# Fitting an antibody to a mixed greasy and charged surface

Exposed aliphatic side chains reward burial, whereas charged side chains resist losing their water unless they are offered a polar partner. This site, on a DUF2969 domain-containing protein from Fructilactobacillus, placed both kinds side by side across a helix and its neighbouring strands and loops. An antibody Fv had to accommodate them together.

Target sequence: MMARRKKEIEITVIDNPEDSNVRLVQINGHTIGTITQSDNRFDCVVGDSIFHEKSEEEALHQVVREYNLHQR

Starting Fv: VH: QVQLVQSGAEVKKPGSSVKVSCKASGGFSDIDIVSWVRQAPGQGLEYLGYILMLLLSARYNQKFKGRVTITADKSTSTAYMELSSLRSEDTAVYYCARLVEGFGDEEGTSYWGQGTMVTVSS VL: DVVMTQSPLSLPVTLGQPASISCRSSQSVLDSSGNNLLYWFQQRPGQSPRRLIYKASNLDSGVPDRFSGSGSGTDFTLKISRVEAEDVGVYYCMQIPRYIDTFGQGTKLEIK

In silico complex, binder last:
């Protein structure tokens, strides 16, 4: 018996084909939130929650954290 | 059954650094959030920061900004907390913990390490 | 910064009597999914803390049903319906929904 496996979660960030200023954050191909860049600001949206971050890396962090807290 | 096992007690001089390890016996999941909390003798719990295992991305309590670094190694299922520029008021028991559920974890259990005593004295 | 305020800070209780601990946050801990990201922890003398209650009102596995949590938004309560000797310790509330998690000051429960 091989009894060792962790559920693998893949996260990707892709350009929104309809708006190049918007990136889609996806888990296993499903969009869980968005990141919109405006000059020196990155706004991220997860469900009804909106966050303002200083970099794409911080915005991605916040999207993943917000999703983890609400996944059920 | 997951168990968080921390490195042993440390005695440090002011101005030095300490790095505490935290190994998950059943491994960390990609959705785990690993938190670090400390407790000075006779005091309450104080949150230091956390790491998202999915991204290996950490955030810190502003009180400790610039002195605390939280990292992890997925291949060894070990998280680390490093505190630099140690002062006598940093004397405390340091805990790693999984305080809340992460994405995809349906069992909802929280785990605390056994604690690591760090003593800062001249 | 979210400030968590507990009361009372010291709670002497007679065995078999109820106990109630209040926790108030300076900002709402309610998330967009309707969850109160408020957690209760117990630390018995000489032990690591353990979680008792997650998301304001849900008991952790193995926690006796004499413990209960209630409240929403900014005001929360932990209740023990009948205090037992093993309930001695310090109780902490913690909130999650903002940038970084924070604990209340703790409530020391003692048998008088």
């Amino acid at each position: 018996m091989m009894a060792r496996r962790k559920k693998e979660i893949e996260i990707t960030v892709i350009d929104n084909p309809e708006d190049s200023n918007v990136r889609l954050v996806q888990i296993n191909g499903h969009t869980i939130g968005t990141i919109t860049q405006s000059d020196n600001r990155f706004d991220c949206v997860v469900g009804d929650s909106i966050f303002h971050e200083k970099s794409e890396e911080e915005a991605l962090h916040q999207v993943v954290r917000e999703y983890n807290l609400h996944q059920r | 059954q997951v168990q968080l096992v921390q490195s042993g007690a440390e005695v440090k001089k002011p101005g030095s650094s300490v790095k505490v390890s935290c190994k998950a016996s059943g491994g960390f999941s990609d959705i785990d959030i690993v938190s670090w909390v400390r407790q000075a003798p006779g005091q309450g719990l104080e949150y230091l920061g956390y790491i998202l295992m999915l991204l290996l991305s950490a955030r810190y309590n502003q009180k400790f900004k610039g002195r605390v670094t939280i990292t992890a190694d997925k291949s060894t299922s070990t998280a680390y907390m490093e505190l630099s520029s140690l002062r006598s008021e940093d004397t405390a028991v340091y805990y790693c913990a999984r305080l809340v559920e992460g994405f995809g974890d349906e069992e909802g259990t929280s785990y605390w390490g056994q604690g690591t005593m760090v003593t800062v004295s001249s | 910064d979210v400030v968590m305020t507990q009361s009372p800070l010291s709670l002497p209780v007679t065995l078999g009597q109820p106990a109630s601990i209040s926790c108030r946050s300076s900002q709402s801990v309610l998330d967009s999914s309707g969850n109160n990201l408020l957690y209760w922890f117990q630390q018995r003398p000489g032990q690591s803390p353990r979680r008792l209650i997650y998301k304001a009102s849900n008991l952790d596995s193995g926690v006796p049903d004499r413990f209960s949590g209630s409240g929403s938004g900014t005001d929360f309560t932990l209740k023990i319906s009948r205090v037992e000797a093993e309930d001695v310790g310090v109780y902490y509330c913690m909130q999650i929904p903002r940038y970084i998690d924070t604990f209340g000051q703790g409530t020391k429960l003692e048998i008088k």

All structures and binding outcomes here were predicted by computation, not measured. Numbering runs sequentially along each chain and follows no antibody scheme. Binder residues are marked heavy or light, and all others belong to the target.

In the starting design, which served as the first lead, heavy CDR2 lay against the target helix around H61, V64 and R65, while light D101 formed a salt bridge with R65.

## Candidate 1

Consider heavy E101Y, heavy F103L, heavy D105F and heavy E106D. Relative to the current lead, predicted affinity was lowered.

Within heavy CDR3, the glutamate at heavy 101 had paired with target R72, but tyrosine only grazed N68. Heavy F103 had rested against I9, Y67, N68 and Q71, whereas leucine found no lasting partner. The other two positions stayed off the target, so the lost charge pair and aromatic packing were the likelier causes.

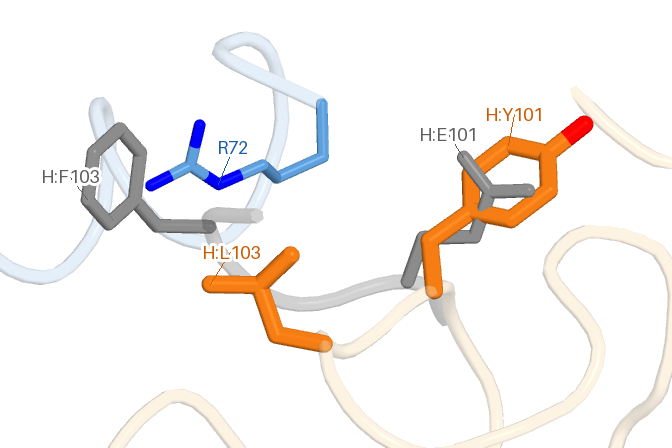
Heavy F103L and heavy E101Y with target R72, the old binder laid onto the new pose (old side chains gray, new ones orange, target blue). Throughout, dashed lines are the polar contacts of just the one model drawn; some don't hold up in repeat predictions, and the text doesn't count them.

## Candidate 2

For heavy L55F with heavy S57T, the prediction was a large setback.

In CDR2, heavy L55 had touched target L60 and V64, and heavy S57 had hydrogen-bonded to H61. The variant could not be placed reliably on the target. Extra bulk may have crowded the helix, though neither replacement was tested alone.

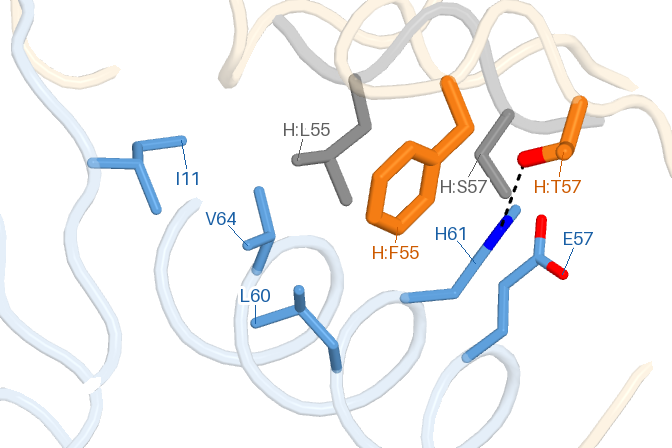
Heavy L55F and heavy S57T with target I11, E57, L60, H61 and V64.

## Candidate 3

Heavy I33L, heavy L54F and light S33D came next, and their computed effect on binding was favorable.

The pose shifted. Heavy L54 had contacted target I9 and V64, while phenylalanine covered I11, V13 and L60, a hydrophobic patch plausibly suited to a broad ring. In the CDR1 loops, heavy 33 went from brushing N68 to leaning on R65, and light 33, previously unengaged, hydrogen-bonded to H70 despite the nearby negative charge of D48.

Heavy D30 also gained hydrogen bonds to the backbone of I9 and I11, although some helix packing was lost elsewhere. The three replacements shared the credit and were carried forward as the current lead.

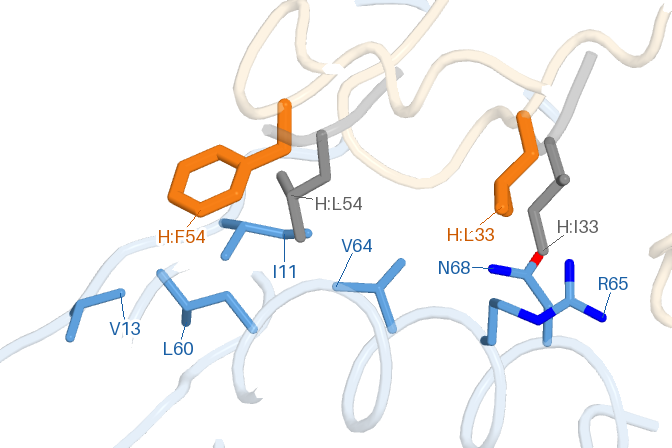
Heavy L54F and heavy I33L with target I11, V13, L60, V64, R65 and N68, the old binder laid onto the new pose.

## Candidate 4

The binder was modified through heavy R98E and light R98L, and its predicted affinity fell sharply.

Both sites lay in CDR3 loops. Light R98 had lain against target F51 and Q62 and made a backbone hydrogen bond to R65, whereas leucine scarcely reached R65. Heavy 98 held no steady contact in either form, though reversing its charge could have disturbed its loop. The pose moved, and heavy D30 lost its hold on the target backbone.

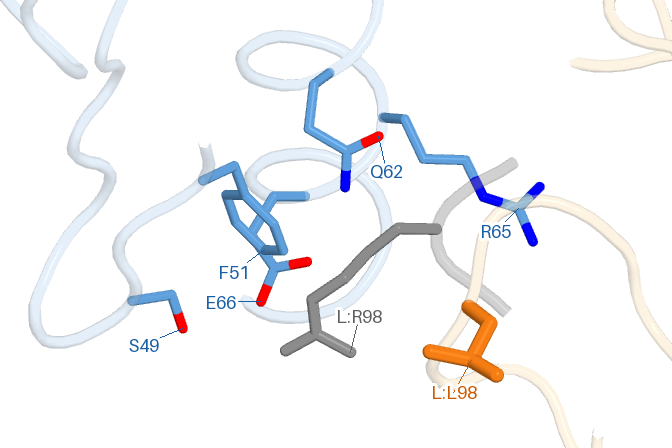
Light R98L with target S49, F51, Q62, R65 and E66.

## Candidate 5

Three replacements were made: heavy L55F, heavy G102S and light Y99N. The modelled outcome was a steep decline in binding.

In the current lead, heavy L55 met target L60, heavy G102 skimmed N68, and light Y99 hydrogen-bonded to E53. No trustworthy complex emerged for comparison. Phenylalanine at heavy 55 had now accompanied two such failures, which suggested limited room there.

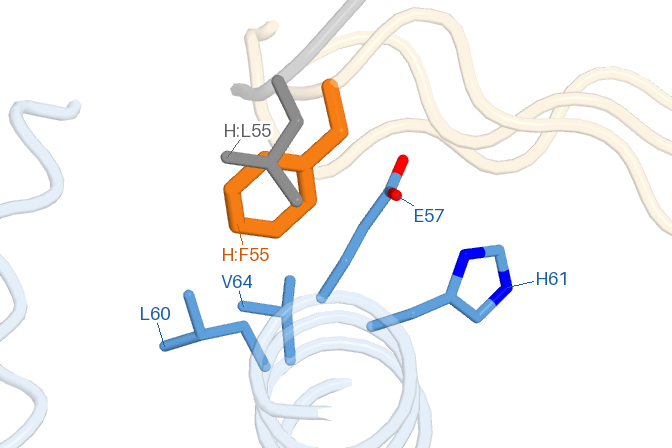
Heavy L55F with target E57, L60, H61 and V64.

## Candidate 6

Consider heavy S57T, light I96T and light Y99E. Predicted affinity was about level with the current lead, which was kept.

Heavy S57 had hydrogen-bonded to target E57 and H61; threonine kept the H61 bond and packed against both. In light CDR3, light 96 exchanged packing against L69 for a backbone hydrogen bond to R65. Light 99 lost its contact with E53, as might be expected between two acids. Gains and losses may have cancelled.

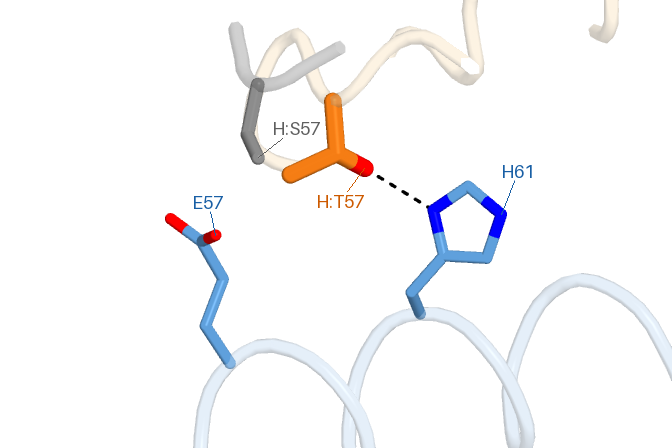
Heavy S57T with target E57 and H61.

## Candidate 7

For heavy S57V, heavy R59L and heavy G104A, the prediction was a severe setback.

Valine lacked the hydroxyl that heavy S57 had offered to target E57 and H61. Heavy R59 had rested on H61, while heavy G104 had no regular partner. Stripping polarity from this part of CDR2 may have been costly, but the variant's placement was too uncertain to confirm it.

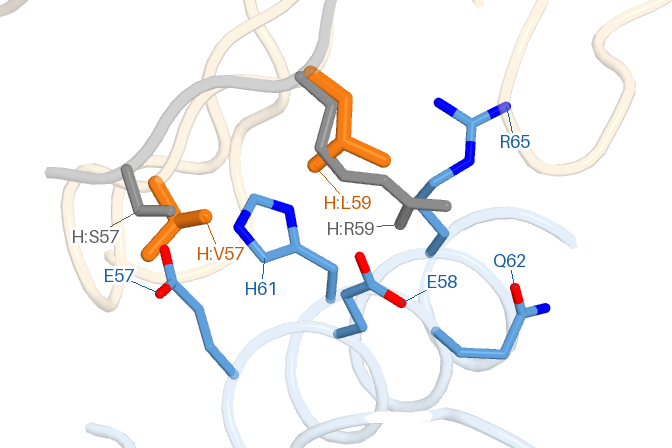
Heavy S57V and heavy R59L with target E57, E58, H61, Q62 and R65, the variant laid onto the earlier design's pose.

## Candidate 8

Heavy R59Y and heavy Y111I came next, and their computed effect on binding was unfavorable.

Tyrosine at heavy 59 lay against target H61, as arginine had, while heavy 111, at the end of CDR3, lost a faint contact with R4. Elsewhere, heavy F54 traded V13 for V64, heavy L33 left R65, and heavy L55 gained E57 and H61. These mixed changes did not clearly explain the result.

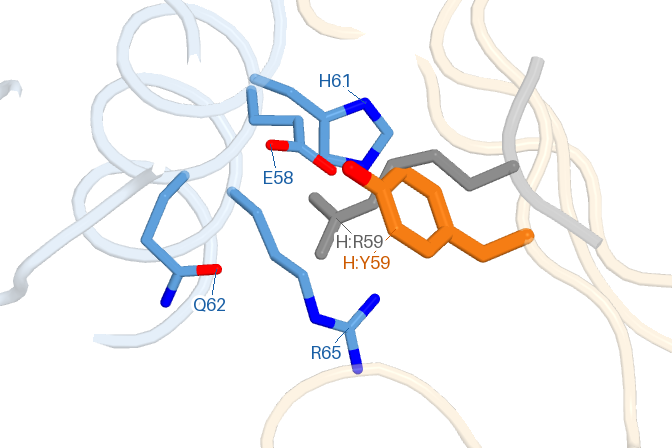
Heavy R59Y with target E58, H61, Q62 and R65.

## Candidate 9

The binder was altered through heavy L52F and light R98K, and its expected affinity dropped greatly.

Heavy L52 had sat against target H61 and V64, and light R98 had engaged F51, Q62 and R65. No dependable pose was found. A ring may have been too large against the helix, or lysine, despite its charge, may have been a poor substitute for arginine's flat guanidinium group.

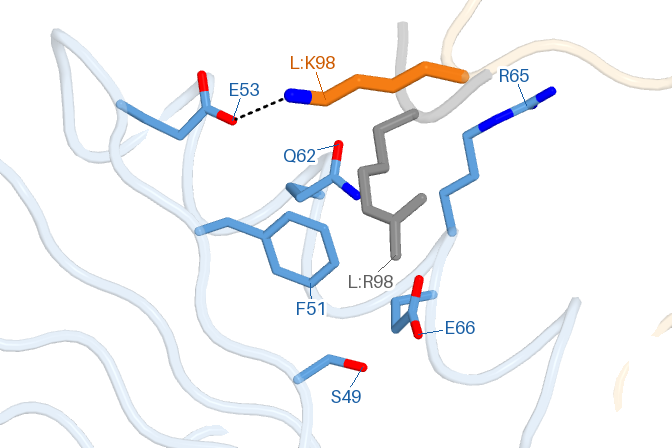
Light R98K with target S49, F51, E53, Q62, R65 and E66.

## Candidate 10

Four replacements were made: heavy S57T, heavy E101A, light S32P and light D101E. The predicted outcome was an improvement in binding.

Heavy T57 again added packing against target E57 and H61 while keeping the H61 hydrogen bond. Heavy E101 had by now only grazed N68, so alanine sacrificed no salt bridge, and it bonded backbone to backbone with R72. Light 32 exchanged a hydrogen bond to S49 for proline packing against D48 and S49. Light E101 preserved the salt bridge to R65.

Heavy D30 lost its backbone bonds, but the added packing may have compensated. All four replacements entered the current lead, their separate contributions unresolved.

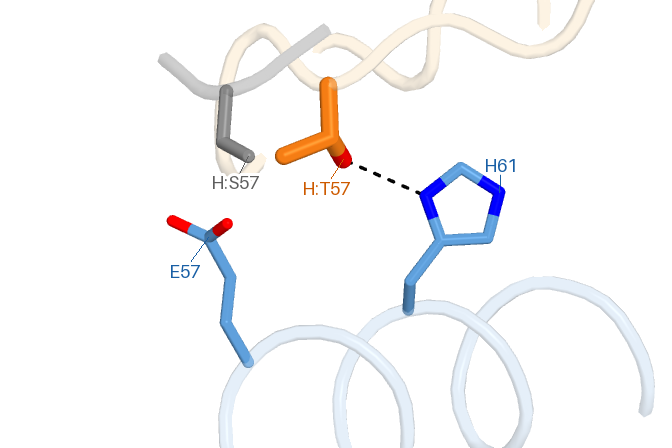
Heavy S57T beside target E57 and H61.

## Candidate 11

Consider heavy G102S and light P32H. Modelled affinity was essentially unchanged, and the current lead stood.

Heavy 102 barely reached target N68 with either residue. Histidine at light 32 met D48 and S49 more loosely than proline had, and light D33 lost a hydrogen bond to the S49 backbone. The proline's close fit therefore appeared dispensable.

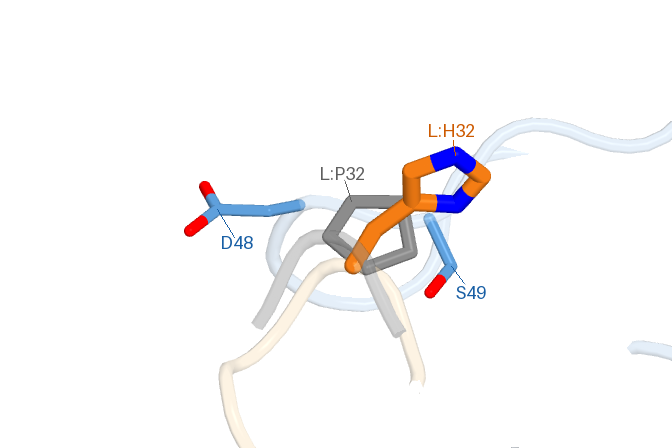
Light P32H with target D48 and S49.

## Candidate 12

For light I96T with light I100P, the prediction was an improvement.

Light T96 retained isoleucine's contact with target L69 and added a backbone hydrogen bond to R65. Light 100 remained off the target, but proline may have restrained CDR3 in a useful shape. Heavy D30 regained its bonds to I9 and I11, while heavy Y50 lost its bond to R65. Both replacements joined the current lead; threonine had also appeared in a neutral candidate and could not be credited alone.

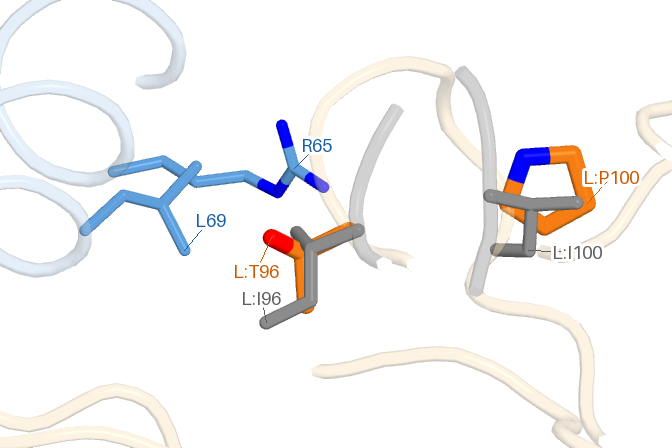
Light I96T and light I100P with target R65 and L69.

## Candidate 13

Heavy V100T, heavy G108M, light D60E and light S61F came next, and their computed effect on binding was neutral.

Threonine, similar in shape to valine, maintained the contact between heavy 100 and target L69. Heavy 108 stayed unengaged, and the two light CDR2 positions lost only glancing contact with R72. These peripheral changes apparently mattered little, and none of the four was kept.

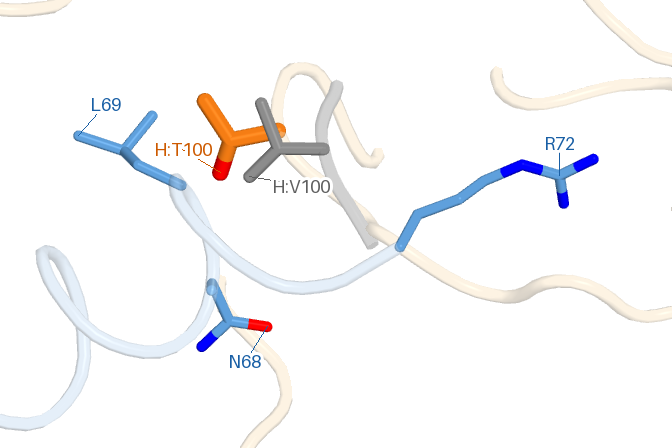
Heavy V100T with target N68, L69 and R72.

## Candidate 14

The binder was modified through heavy F54L, heavy A101E and light T96L, and its predicted affinity fell steeply.

Heavy F54 had covered target I11, V13 and L60, light T96 had engaged R65 and L69, and heavy A101 had only brushed N68 and R72. The new arrangement could not be modelled with confidence. Losing the ring or enlarging light 96 were both plausible causes.

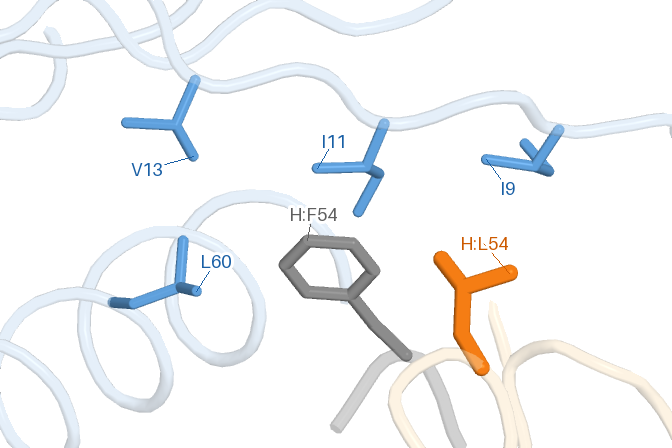
Heavy F54L with target I9, I11, V13 and L60.

## Candidate 15

Two replacements were made: heavy L33W and heavy A58Y. The expected outcome was a large decline in binding.

Leucine at heavy 33 had touched target R65, and tryptophan reached N68 and L69 as well. Heavy 58 remained marginal to H61. Hydrogen bonds disappeared between heavy T57 and H61 (the backbone bond) and between light D33 and S49, although other contacts formed. The contacts did not account for so large a loss; strain from the added bulk was one possibility.

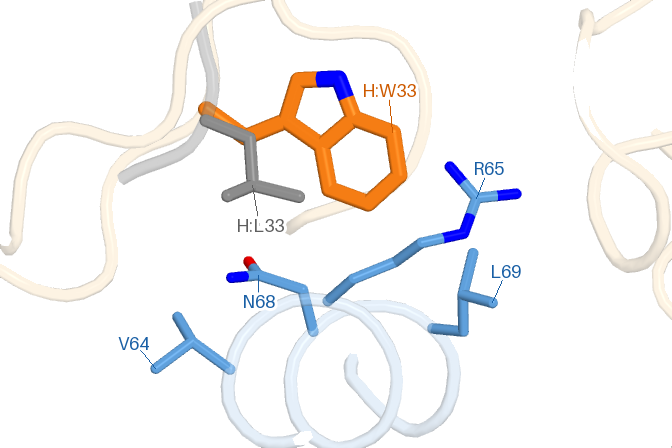
Heavy L33W with target V64, R65, N68 and L69.

## Candidate 16

Consider heavy D30M, heavy F54I, heavy D105Y and light P32S. Against the current lead, predicted affinity was greatly lowered.

Heavy D30 had bonded to the backbone of target I9 and I11, beside the patch covered by heavy F54. Light P32 had met D48 and S49, and heavy D105 had no stable partner. With no reliable pose the cause remained uncertain, but altering both residues that held the I11 region seemed a likely contributor.

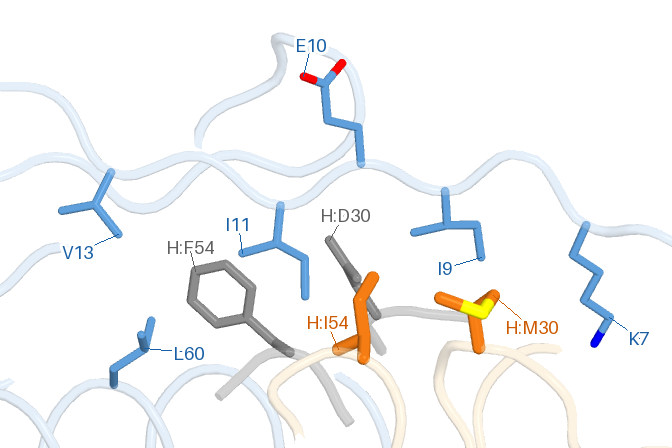
Heavy F54I and heavy D30M with target K7, I9, E10, I11, V13 and L60.

## What the target asked of a binder

Candidate 12 was the best overall, with a confidently modelled interface and far better predicted binding than the start. It carried heavy I33L, L54F, S57T and E101A, together with light S32P, S33D, I96T, I100P and D101E.

Final Fv: VH: QVQLVQSGAEVKKPGSSVKVSCKASGGFSDIDLVSWVRQAPGQGLEYLGYILMFLLTARYNQKFKGRVTITADKSTSTAYMELSSLRSEDTAVYYCARLVAGFGDEEGTSYWGQGTMVTVSS VL: DVVMTQSPLSLPVTLGQPASISCRSSQSVLDPDGNNLLYWFQQRPGQSPRRLIYKASNLDSGVPDRFSGSGSGTDFTLKISRVEAEDVGVYYCMQTPRYPETFGQGTKLEIK

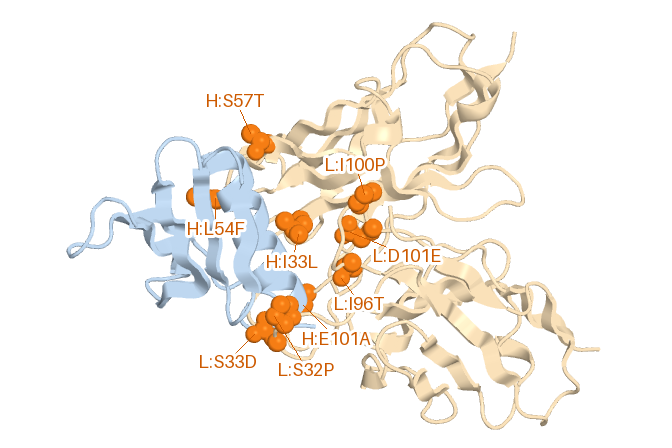
The whole final complex, with the target pale blue, the binder pale orange and side chains that differ from the start as orange spheres.

Because replacements always came in groups, the preferences at single positions were inferences. On the greasy side, the predictions favored phenylalanine at heavy 54 over target I11, V13 and L60, with heavy D30 bonding to the adjacent backbone. They favored leucines at heavy 33, 52 and 55 along the helix, and compact branched residues at heavy 100 and light 96 against L69.

On the polar side, they favored hydroxyl-bearing heavy Y50 and heavy T57 at H61, an acid at light 101 opposite R65, and light D33 near S49 and H70. Proline at light 100 may have helped indirectly.

The predictions argued against aromatic bulk at heavy 33, 52 or 55, loss of the ring at heavy 54 or 103, and aliphatic residues at heavy 57 and 59. They also favored retaining light R98, although it held no steady contact in the final model.